# Reading a Nanobody Interface, One Mutation at a Time

Our target was a polymer-forming cytoskeletal protein from a Tissierellia bacterium, possibly shown here as a single domain. It belongs to the bactofilins, a family whose members assemble into filaments.

Target sequence: MARYKNEYTTRNIDSLTGENIRIIGKVEGTGNLRIDGYIEGDIDYKGDVVISETGRVKGNISCSNITISGVVEGNVNATGKLVIMETGKLTGDVEVFNIVINDNGFFHGTCKMRANKPLENEASEESFS

The binder was a nanobody, a single antibody domain that reaches its target mainly through three loops, CDR1 to CDR3.

Starting binder sequence: QVQLQESGGGLVQAGGSLRLSCAASERTFSSMTAGWFRQAPGREREFLAQINAKGGLRYYAESVKDRTTISRDNAKNTVYLEMNNLNADDTGIYFCAATSKSTILTAGEYDYWGQGTQVTVSS

Backbone model:
Amino acid sequence: MARYKNEYTTRNIDSLTGENIRIIGKVEGTGNLRIDGYIEGDIDYKGDVVISETGRVKGNISCSNITISGVVEGNVNATGKLVIMETGKLTGDVEVFNIVINDNGFFHGTCKMRANKPLENEASEESFS
Amino acid sequence: QVQLQESGGGLVQAGGSLRLSCAASERTFSSMTAGWFRQAPGREREFLAQINAKGGLRYYAESVKDRTTISRDNAKNTVYLEMNNLNADDTGIYFCAATSKSTILTAGEYDYWGQGTQVTVSS
Repeated sequence: MARYKNEYTTRNIDSLTGENIRIIGKVEGTGNLRIDGYIEGDIDYKGDVVISETGRVKGNISCSNITISGVVEGNVNATGKLVIMETGKLTGDVEVFNIVINDNGFFHGTCKMRANKPLENEASEESFS
Repeated sequence: QVQLQESGGGLVQAGGSLRLSCAASERTFSSMTAGWFRQAPGREREFLAQINAKGGLRYYAESVKDRTTISRDNAKNTVYLEMNNLNADDTGIYFCAATSKSTILTAGEYDYWGQGTQVTVSS
């Protein structure tokens, strides 16, 4: 494996790993969060959230930017961008600044787009390459 | 290697609040996930809350999420539990626990445990 040498990037990712892990409760925090397992309950995260291909959330998510490769059932309130990847599925209502749905991404619900986005997020990532 | 000591228990009136502290003997505690559990008489040990080493990720059991806050001060090598609006069902022994694992929710995955502190809620 390639060696990573970036102390902030490597250390700023919080992870709820274990695709067989089932969590019923509230998640809150700051920084970058990756979800690989099942969460039933609300996520209130000041920062970026990634729902990986194995991740499943049933509940409401409040965050900065969010990328969905897994399954979300519930509402999303993101101050920034929502990206639904090719494997992603979102059922619920969203309030976001931007929405991107990649080929084969699934969205069912309503989308309200904010008029103004806070341009400053701590570790906001606009990766597209 | 890590010794954990809970404090702040005792008798509390129903509707009141409590703040528990968990102090650790070793600085390695600041690199560990910490959690709070409780055990009422005749019942299984119950998960309450978990906080990662840096304090940026906090996780709460559904039953207590609305009235419970976990926090830590790594300069003091201490983790805290605040709980509000107490009732008789909150009576029990409260335990602090720690592990070097980052995603552990079950008691069996925690390596270090305190002796516990008794909290008794009176009406």

Residue numbers simply count along each chain, so the binder's do not follow an antibody numbering scheme.

The site lay on strands and loops near the front of the target. Target Leu16, Ile23 and Leu33 offered greasy surface, Asp14 and Glu28 carried negative charge, and Ile24, Lys26, Glu28 and Thr30 exposed backbone that could hydrogen-bond.

The starting binder met this surface mostly through CDR2. Its Gly56, Arg58 and Tyr60 made backbone-to-backbone hydrogen bonds with target Thr30, Glu28 and Lys26. Binder Leu57 sat against Asp14, Leu16 and Leu33, while Arg58 also formed a salt bridge with Glu28. From CDR3, Leu105 covered Ile23.

Everything here, structures and outcomes alike, was computed; nothing was measured. Each variant was compared with the incumbent, the best design so far, which at first was the starting binder.

## 1. K54P

In terms of binding the target, K54P presumably made the binder inferior to the incumbent, which stayed in place. Lys54, in CDR2, had no steady contact with the target, and the model could not place Pro54 reliably. The contacts therefore do not explain the loss. Proline does stiffen a backbone, which may have disturbed a loop whose neighbors were doing the binding.

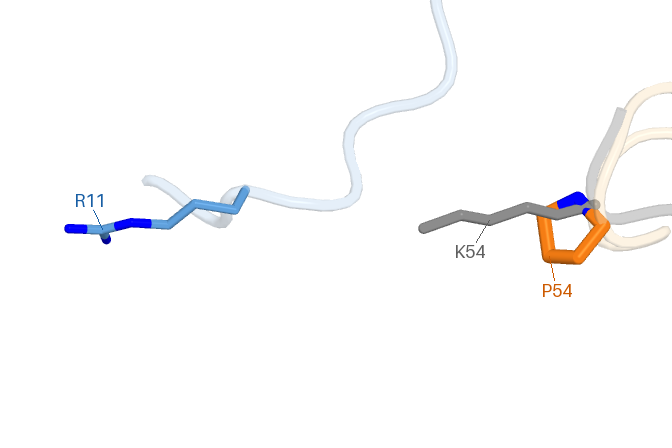
Close-up of K54P near target Arg11, with the old side chain in gray, the new one in orange and the target's residues in blue. These views use one predicted model apiece and draw its polar contacts as dashes; the text follows the consensus of the predictions, so the two can differ.

## 2. T103Q

The T103Q variant showed essentially unchanged predicted binding, and the incumbent was kept. Thr103, in CDR3, only grazed target Leu16, and Gln103 did the same. Swapping one polar side chain for a longer one probably mattered little where so little contact was at stake.

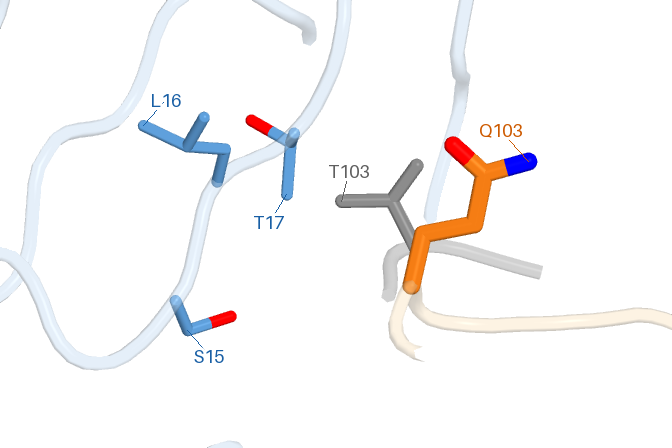
Close-up of T103Q beside target Ser15, Leu16 and Thr17.

## 3. L57V

The L57V variant's predicted grip on the target was far looser than before, so the incumbent stood. Leu57, in CDR2, had rested on target Asp14, Leu16 and Leu33. With Val57 the model gave no trustworthy placement, so we cannot list replacement contacts. Valine is just as greasy but smaller, and it likely filled this patch less well.

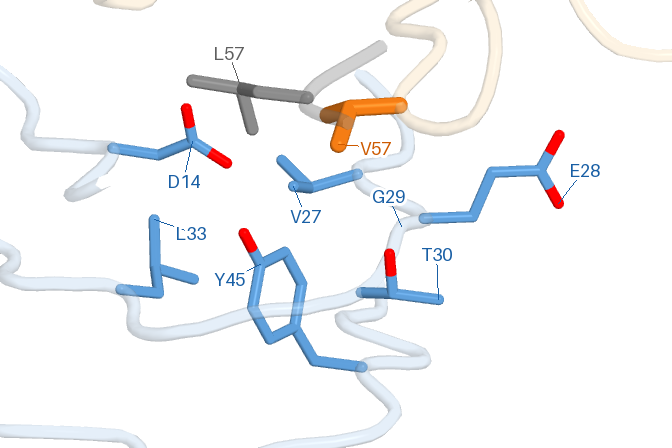
Close-up of L57V with target Asp14, Leu33 and Tyr45 among the residues drawn.

## 4. G56D and L57P

The G56D, L57P variant goes in the log as a binder likely looser than the incumbent, which was retained. Both mutations were in CDR2. Gly56 had paired with target Thr30 through its backbone, and Leu57 had covered Asp14, Leu16 and Leu33. Neither new residue could be positioned with confidence. Proline offers less greasy surface than leucine, which may have contributed, but the pair cannot be separated.

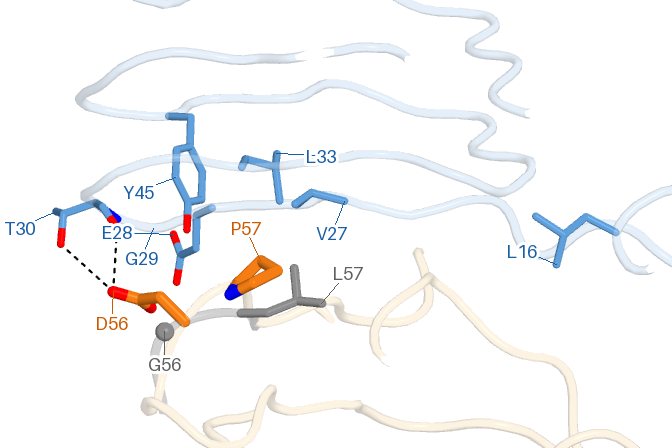
Close-up of G56D and L57P with target Leu16, Thr30, Leu33 and Tyr45 among the residues drawn.

## 5. S102M and L105F

The entry for S102M with L105F reads: predicted effect unfavorable for binding, incumbent unchanged. Both residues belonged to CDR3. Ser102 had no steady contact, whereas Leu105 lay against target Ile23. The variant's modelled position was too uncertain to interpret. Phenylalanine is greasy too, so lost polarity or charge is no explanation at 105, and the contacts leave the result open.

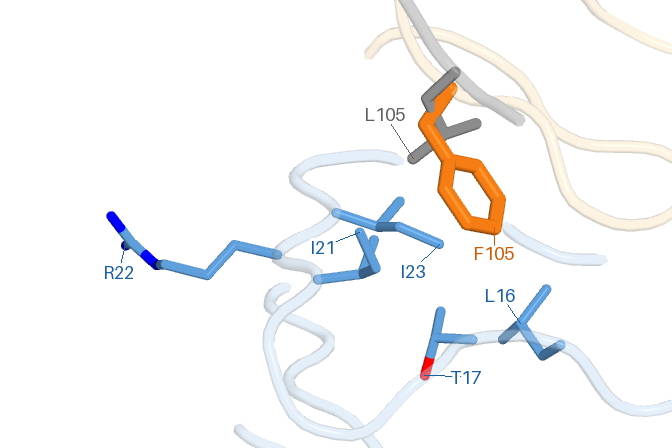
Close-up of L105F near target Leu16, Ile21 and Ile23.

## 6. L57F

Against the incumbent, L57F likely won on binding by a large margin, and it became the new incumbent. Leu57 had touched target Asp14, Leu16 and Leu33. Phe57 kept Leu33 and added Ser15, Val27 and Tyr45. Elsewhere, binder Tyr59 lost its side-chain hydrogen bond to the backbone of Ile24. Because this mutation came alone, the predicted gain belongs to it. The larger aromatic ring probably covered more of this mostly greasy patch.

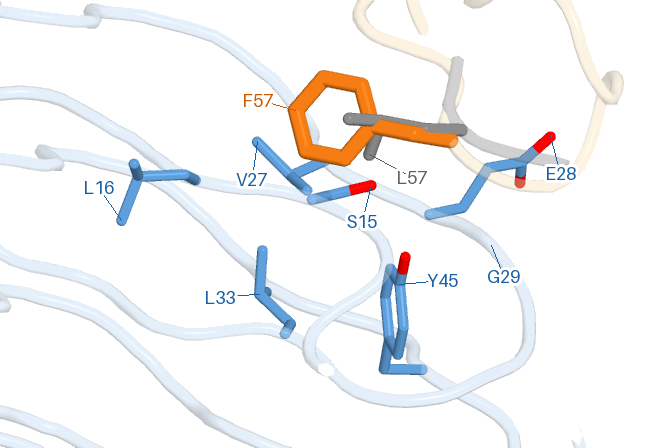
Close-up of L57F with target Ser15, Val27, Leu33 and Tyr45 among the residues drawn.

## 7. G56N and Y59S

In terms of binding the target, G56N with Y59S presumably made the binder far superior to the incumbent, and the pair was carried forward. Position 56 kept its backbone hydrogen bonds to target Thr30 and Tyr45, while the Asn56 side chain added one to the backbone of Thr30. Glycine has no side chain to do that, which may account for part of the gain.

At 59, Tyr had covered Ile23 and Gly25, whereas Ser sat against Val27. Phe57 also picked up Thr17 and Ile23, and Tyr60 gained Lys26, though Ile104 let go of Ile23. The two mutations' shares cannot be told apart.

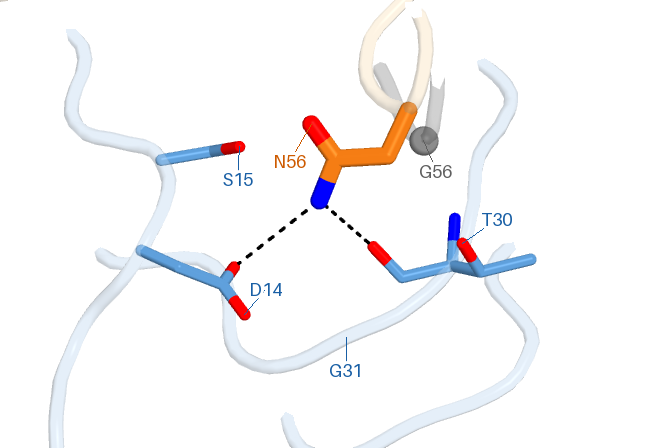
Close-up of G56N beside target Ser15, Thr30 and Gly31.

## 8. S31R and F57L

The S31R, F57L variant showed reduced predicted binding, so the incumbent remained. Residue 31, in CDR1, had no steady target contact before or after. At 57, Phe had covered Ser15, Thr17, Ile23, Val27, Leu33 and Tyr45; Leu kept only Leu33. Asn56 also lost its backbone hydrogen bond to Tyr45. The smaller side chain at 57 offers a likely reason, although Arg31 may have contributed.

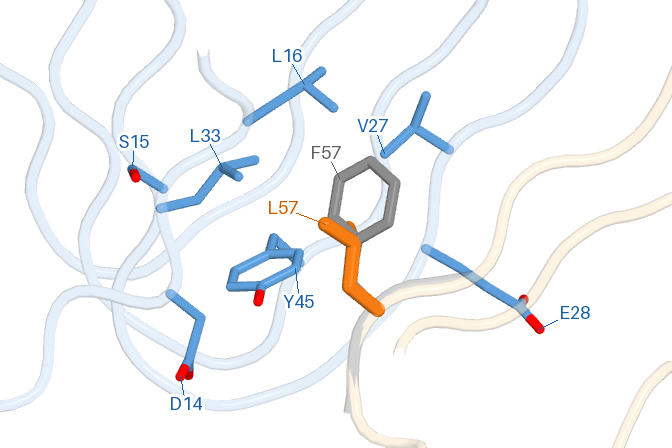
Close-up of F57L with target Ser15, Val27, Leu33 and Tyr45 among the residues drawn.

## 9. K54R

The K54R variant's predicted grip on the target was about as tight as before, and the incumbent was kept. Lys54 had only brushed target Asp14, while Arg54 formed a salt bridge with it. Both side chains are positively charged and suit a negative partner, which may be why the exchange changed so little. The new salt bridge brought no clear predicted benefit.

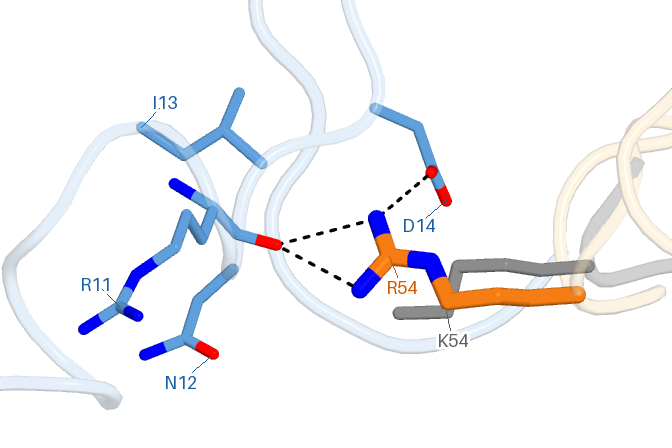
Close-up of K54R near target Arg11, Asn12 and Asp14.

## 10. N52Y and I104V

The log has N52Y with I104V as a binder likely looser than the incumbent, which held its place. In CDR2, Asn52 had lightly touched target Ser15; Tyr52 instead hydrogen-bonded to the backbone of Leu16. In CDR3, Ile104 had rested on Leu16, and the smaller Val104 held nothing steadily. Asn56 also lost its side-chain hydrogen bond to Thr30. That lost polar contact may have outweighed the new one, but the pair leaves the cause unresolved.

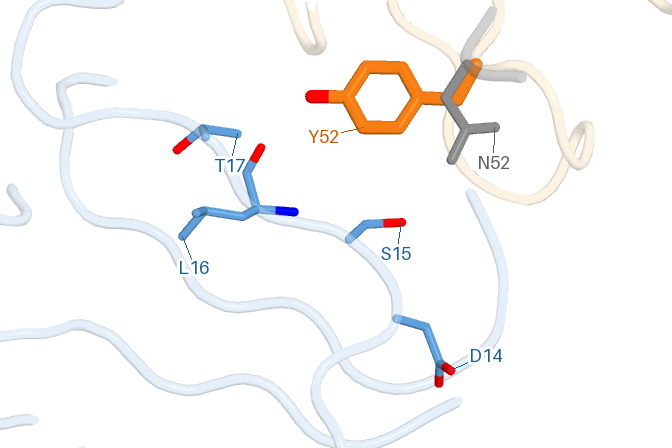
Close-up of N52Y beside target Ser15, Leu16 and Thr17.

## 11. R58N and I104F

The entry for R58N with I104F reads: predicted effect strongly unfavorable, incumbent unchanged. In CDR2, Arg58 had joined target Glu28 through a backbone hydrogen bond, side-chain packing and a salt bridge. Asn58 kept the first two but, being uncharged, could not form the third. Phe104 lost the contact Ile104 had made with Leu16. The missing charge pair is a plausible contributor, not an isolated cause.

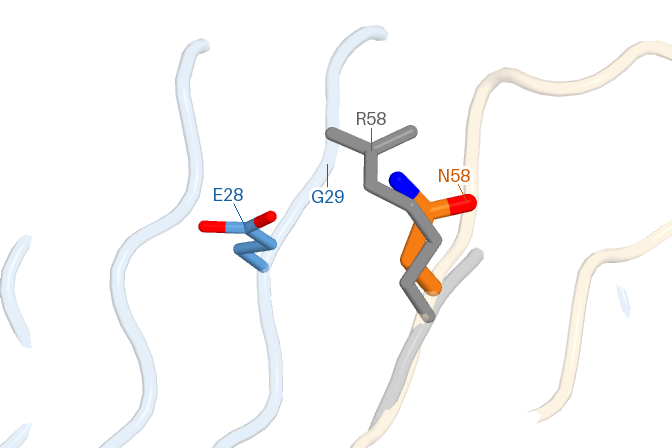
Close-up of R58N beside target Glu28 and Gly29.

## 12. N52L and A107D

Against the incumbent, N52L with A107D likely lost on binding, and nothing was carried forward. Leu52 grazed target Ser15 much as Asn52 had. In CDR3, Ala107 had lightly touched Arg22, but Asp107 made no steady contact. Ile104 gained Ile23, yet Asn56 lost its side-chain hydrogen bond to Thr30 and Phe57 lost Thr17. Those losses may explain the result, though not which mutation caused them.

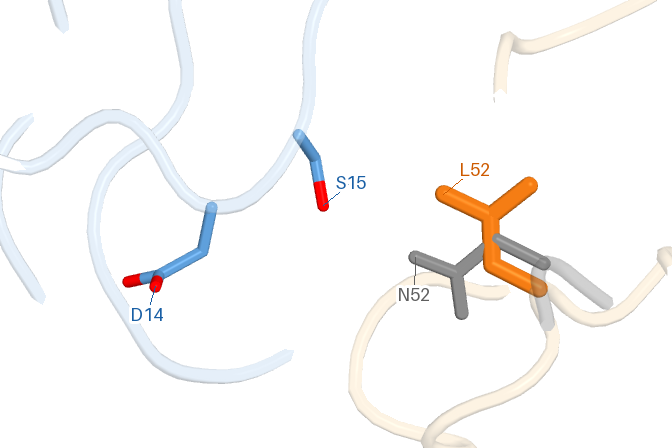
Close-up of N52L beside target Asp14 and Ser15.

## 13. S59W and I104G

In terms of binding the target, S59W with I104G presumably made the binder superior to the incumbent, and it took over that role. Ser59 had met target Val27. Trp59 covered Ile23 and Gly25 and hydrogen-bonded to the backbone of Ile24. In CDR3, Ile104 had rested on Leu16, while Gly104 only skimmed Ile21 and Ile23. Tyr60 also lost its packing on Lys26. Tryptophan's large aromatic surface probably helped, but the effect of Gly104 was not tested alone.

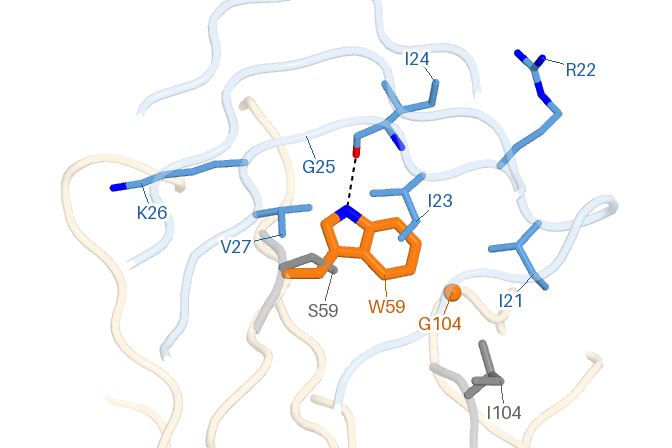
Close-up of S59W and I104G with target Ile21, Ile23, Ile24 and Gly25 among the residues drawn.

## 14. N52Q and F57H

The N52Q, F57H variant showed far weaker predicted binding, and the incumbent stayed. Asn52 had barely met target Ser15, whereas Phe57 spanned Ser15, Thr17, Val27, Leu33 and Tyr45. No dependable placement emerged for either replacement. Histidine is aromatic but more polar than phenylalanine, a likely poor match for this patch, though Gln52 may share the blame.

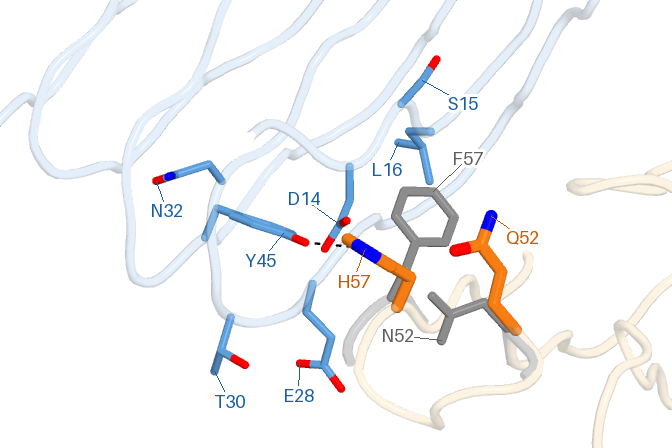
Close-up of N52Q and F57H with target Ser15, Leu16 and Tyr45 among the residues drawn.

## 15. N56Y and G104D

The N56Y, G104D variant's predicted grip on the target was far looser than before, leaving the incumbent in place. Asn56 had held Thr30 through both backbone and side chain, and Tyr45 through its backbone. Gly104 had only skimmed Ile21 and Ile23. The variant's own contacts could not be read with confidence. Tyrosine's bulk may have been hard to fit at 56, but this pair alone could not settle that.

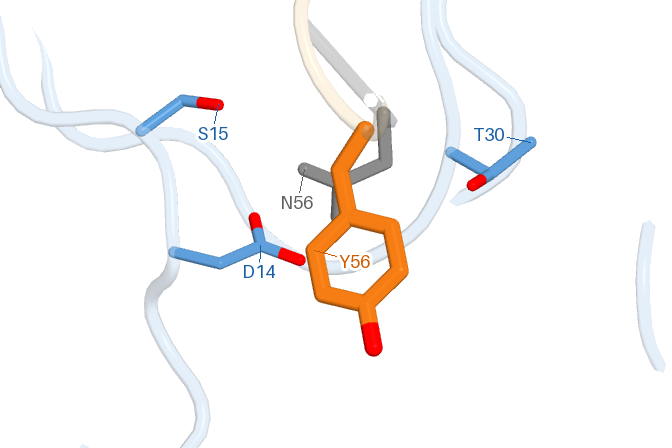
Close-up of N56Y, laid onto the earlier design's pose, beside target Asp14, Ser15 and Thr30.

## 16. N56S and W59E

This one is logged as N56S with W59E, a binder likely far looser than the incumbent, which was retained. Asn56 had made its hydrogen bonds to Thr30 and Tyr45, while Trp59 had covered Ile23 and Gly25 and bonded to the backbone of Ile24. The model was unsure where the new residues sat. Glutamate replaces a broad aromatic surface with a charge, a probable mismatch beside Ile23, but Ser56 could also have contributed.

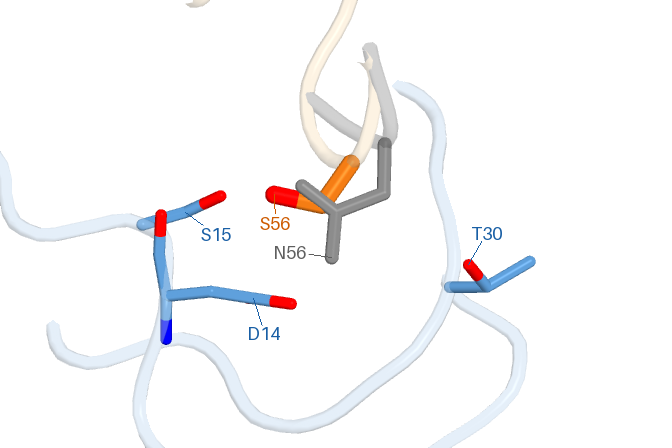
Close-up of N56S, laid onto the earlier design's pose, beside target Asp14, Ser15 and Thr30.

## 17. N56Y

The entry for N56Y alone reads: predicted effect strongly unfavorable, incumbent unchanged. Here Asn56, with its bonds to Thr30 and Tyr45, was the only residue replaced, and Tyr56 had no reliable modelled position. This isolates the mutation: tyrosine at 56 was enough for a large predicted loss without Asp104. Its greater bulk remains the likely reason.

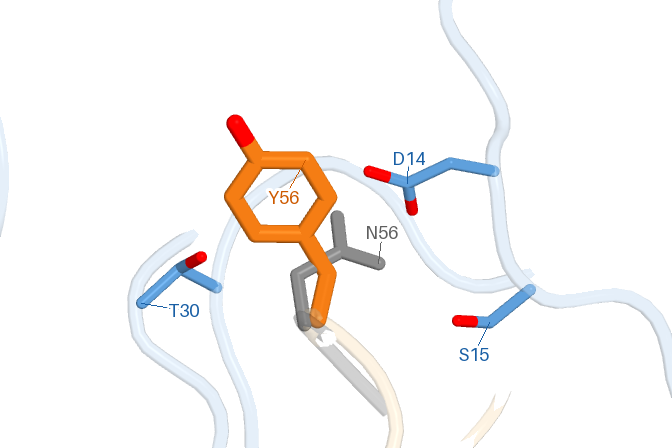
Close-up of N56Y as a single mutation, laid onto the earlier design's pose, beside target Asp14, Ser15 and Thr30.

## 18. K54Y and N56R

Against the incumbent, K54Y with N56R likely lost on binding by a wide margin, so the incumbent stood. Lys54 had by now formed a salt bridge with target Asp14, and Asn56 still held Thr30 and Tyr45. The variant could not be placed with confidence. Tyr54 lacks the positive charge that matched Asp14, and that may have hurt, but Arg56 arrived with it.

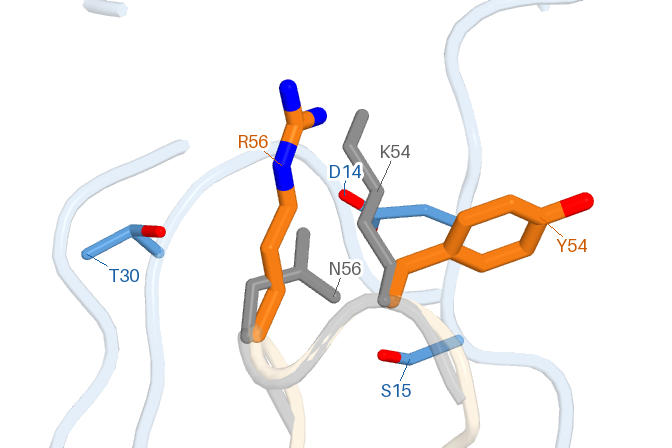
Close-up of K54Y and N56R, laid onto the earlier design's pose, beside target Asp14, Ser15 and Thr30.

## What this target wants from a binder

The best design overall was the variant carrying S59W and I104G. Relative to the start, it combined G56N, L57F, Y59W and I104G, and its predicted binding was far better.

Final binder sequence: QVQLQESGGGLVQAGGSLRLSCAASERTFSSMTAGWFRQAPGREREFLAQINAKGNFRWYAESVKDRTTISRDNAKNTVYLEMNNLNADDTGIYFCAATSKSTGLTAGEYDYWGQGTQVTVSS

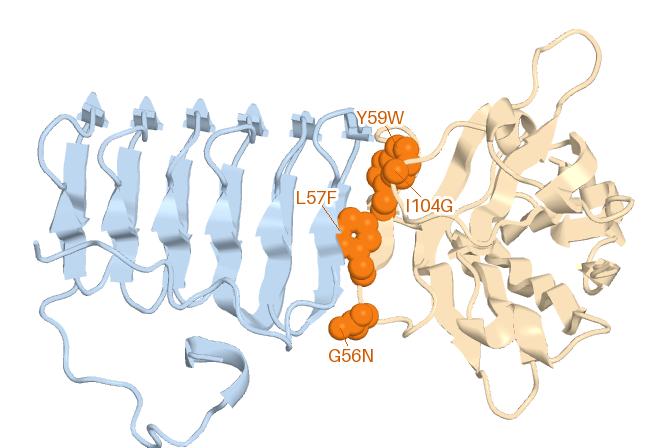
The whole final complex, with the target in pale blue, the binder in pale orange and the side chains that differ from the start as orange spheres.

The predictions favor a binder that works mainly through CDR2. Position 57 wants a large, greasy aromatic side chain: phenylalanine clearly beat leucine, and valine was much worse than leucine. Proline and histidine also fared poorly there, though each came with another mutation.

Position 56 favors asparagine, which bonds to Thr30 through both side chain and backbone. Tyrosine there is best avoided, even alone; serine, arginine and aspartate appeared only in losing pairs. At 59, tryptophan covers Ile23 and Gly25 and reaches the backbone of Ile24. Serine was tolerated in one improved pair, while glutamate appeared in a much weaker one.

Positive charge suits both ends of the loop. Arg58 pairs with Glu28, and losing that charge coincided with a large predicted drop. At 54, lysine and arginine were about equal opposite Asp14, while proline was worse. Just beyond, Tyr60 and Lys65 meet Glu28 and Lys26, but neither was varied.

Asn52 touches little, yet every variant that replaced it lost, always alongside another mutation. CDR3 gives less guidance: position 103 accepted glutamine, and glycine at 104 came with a gain whose source remains unclear.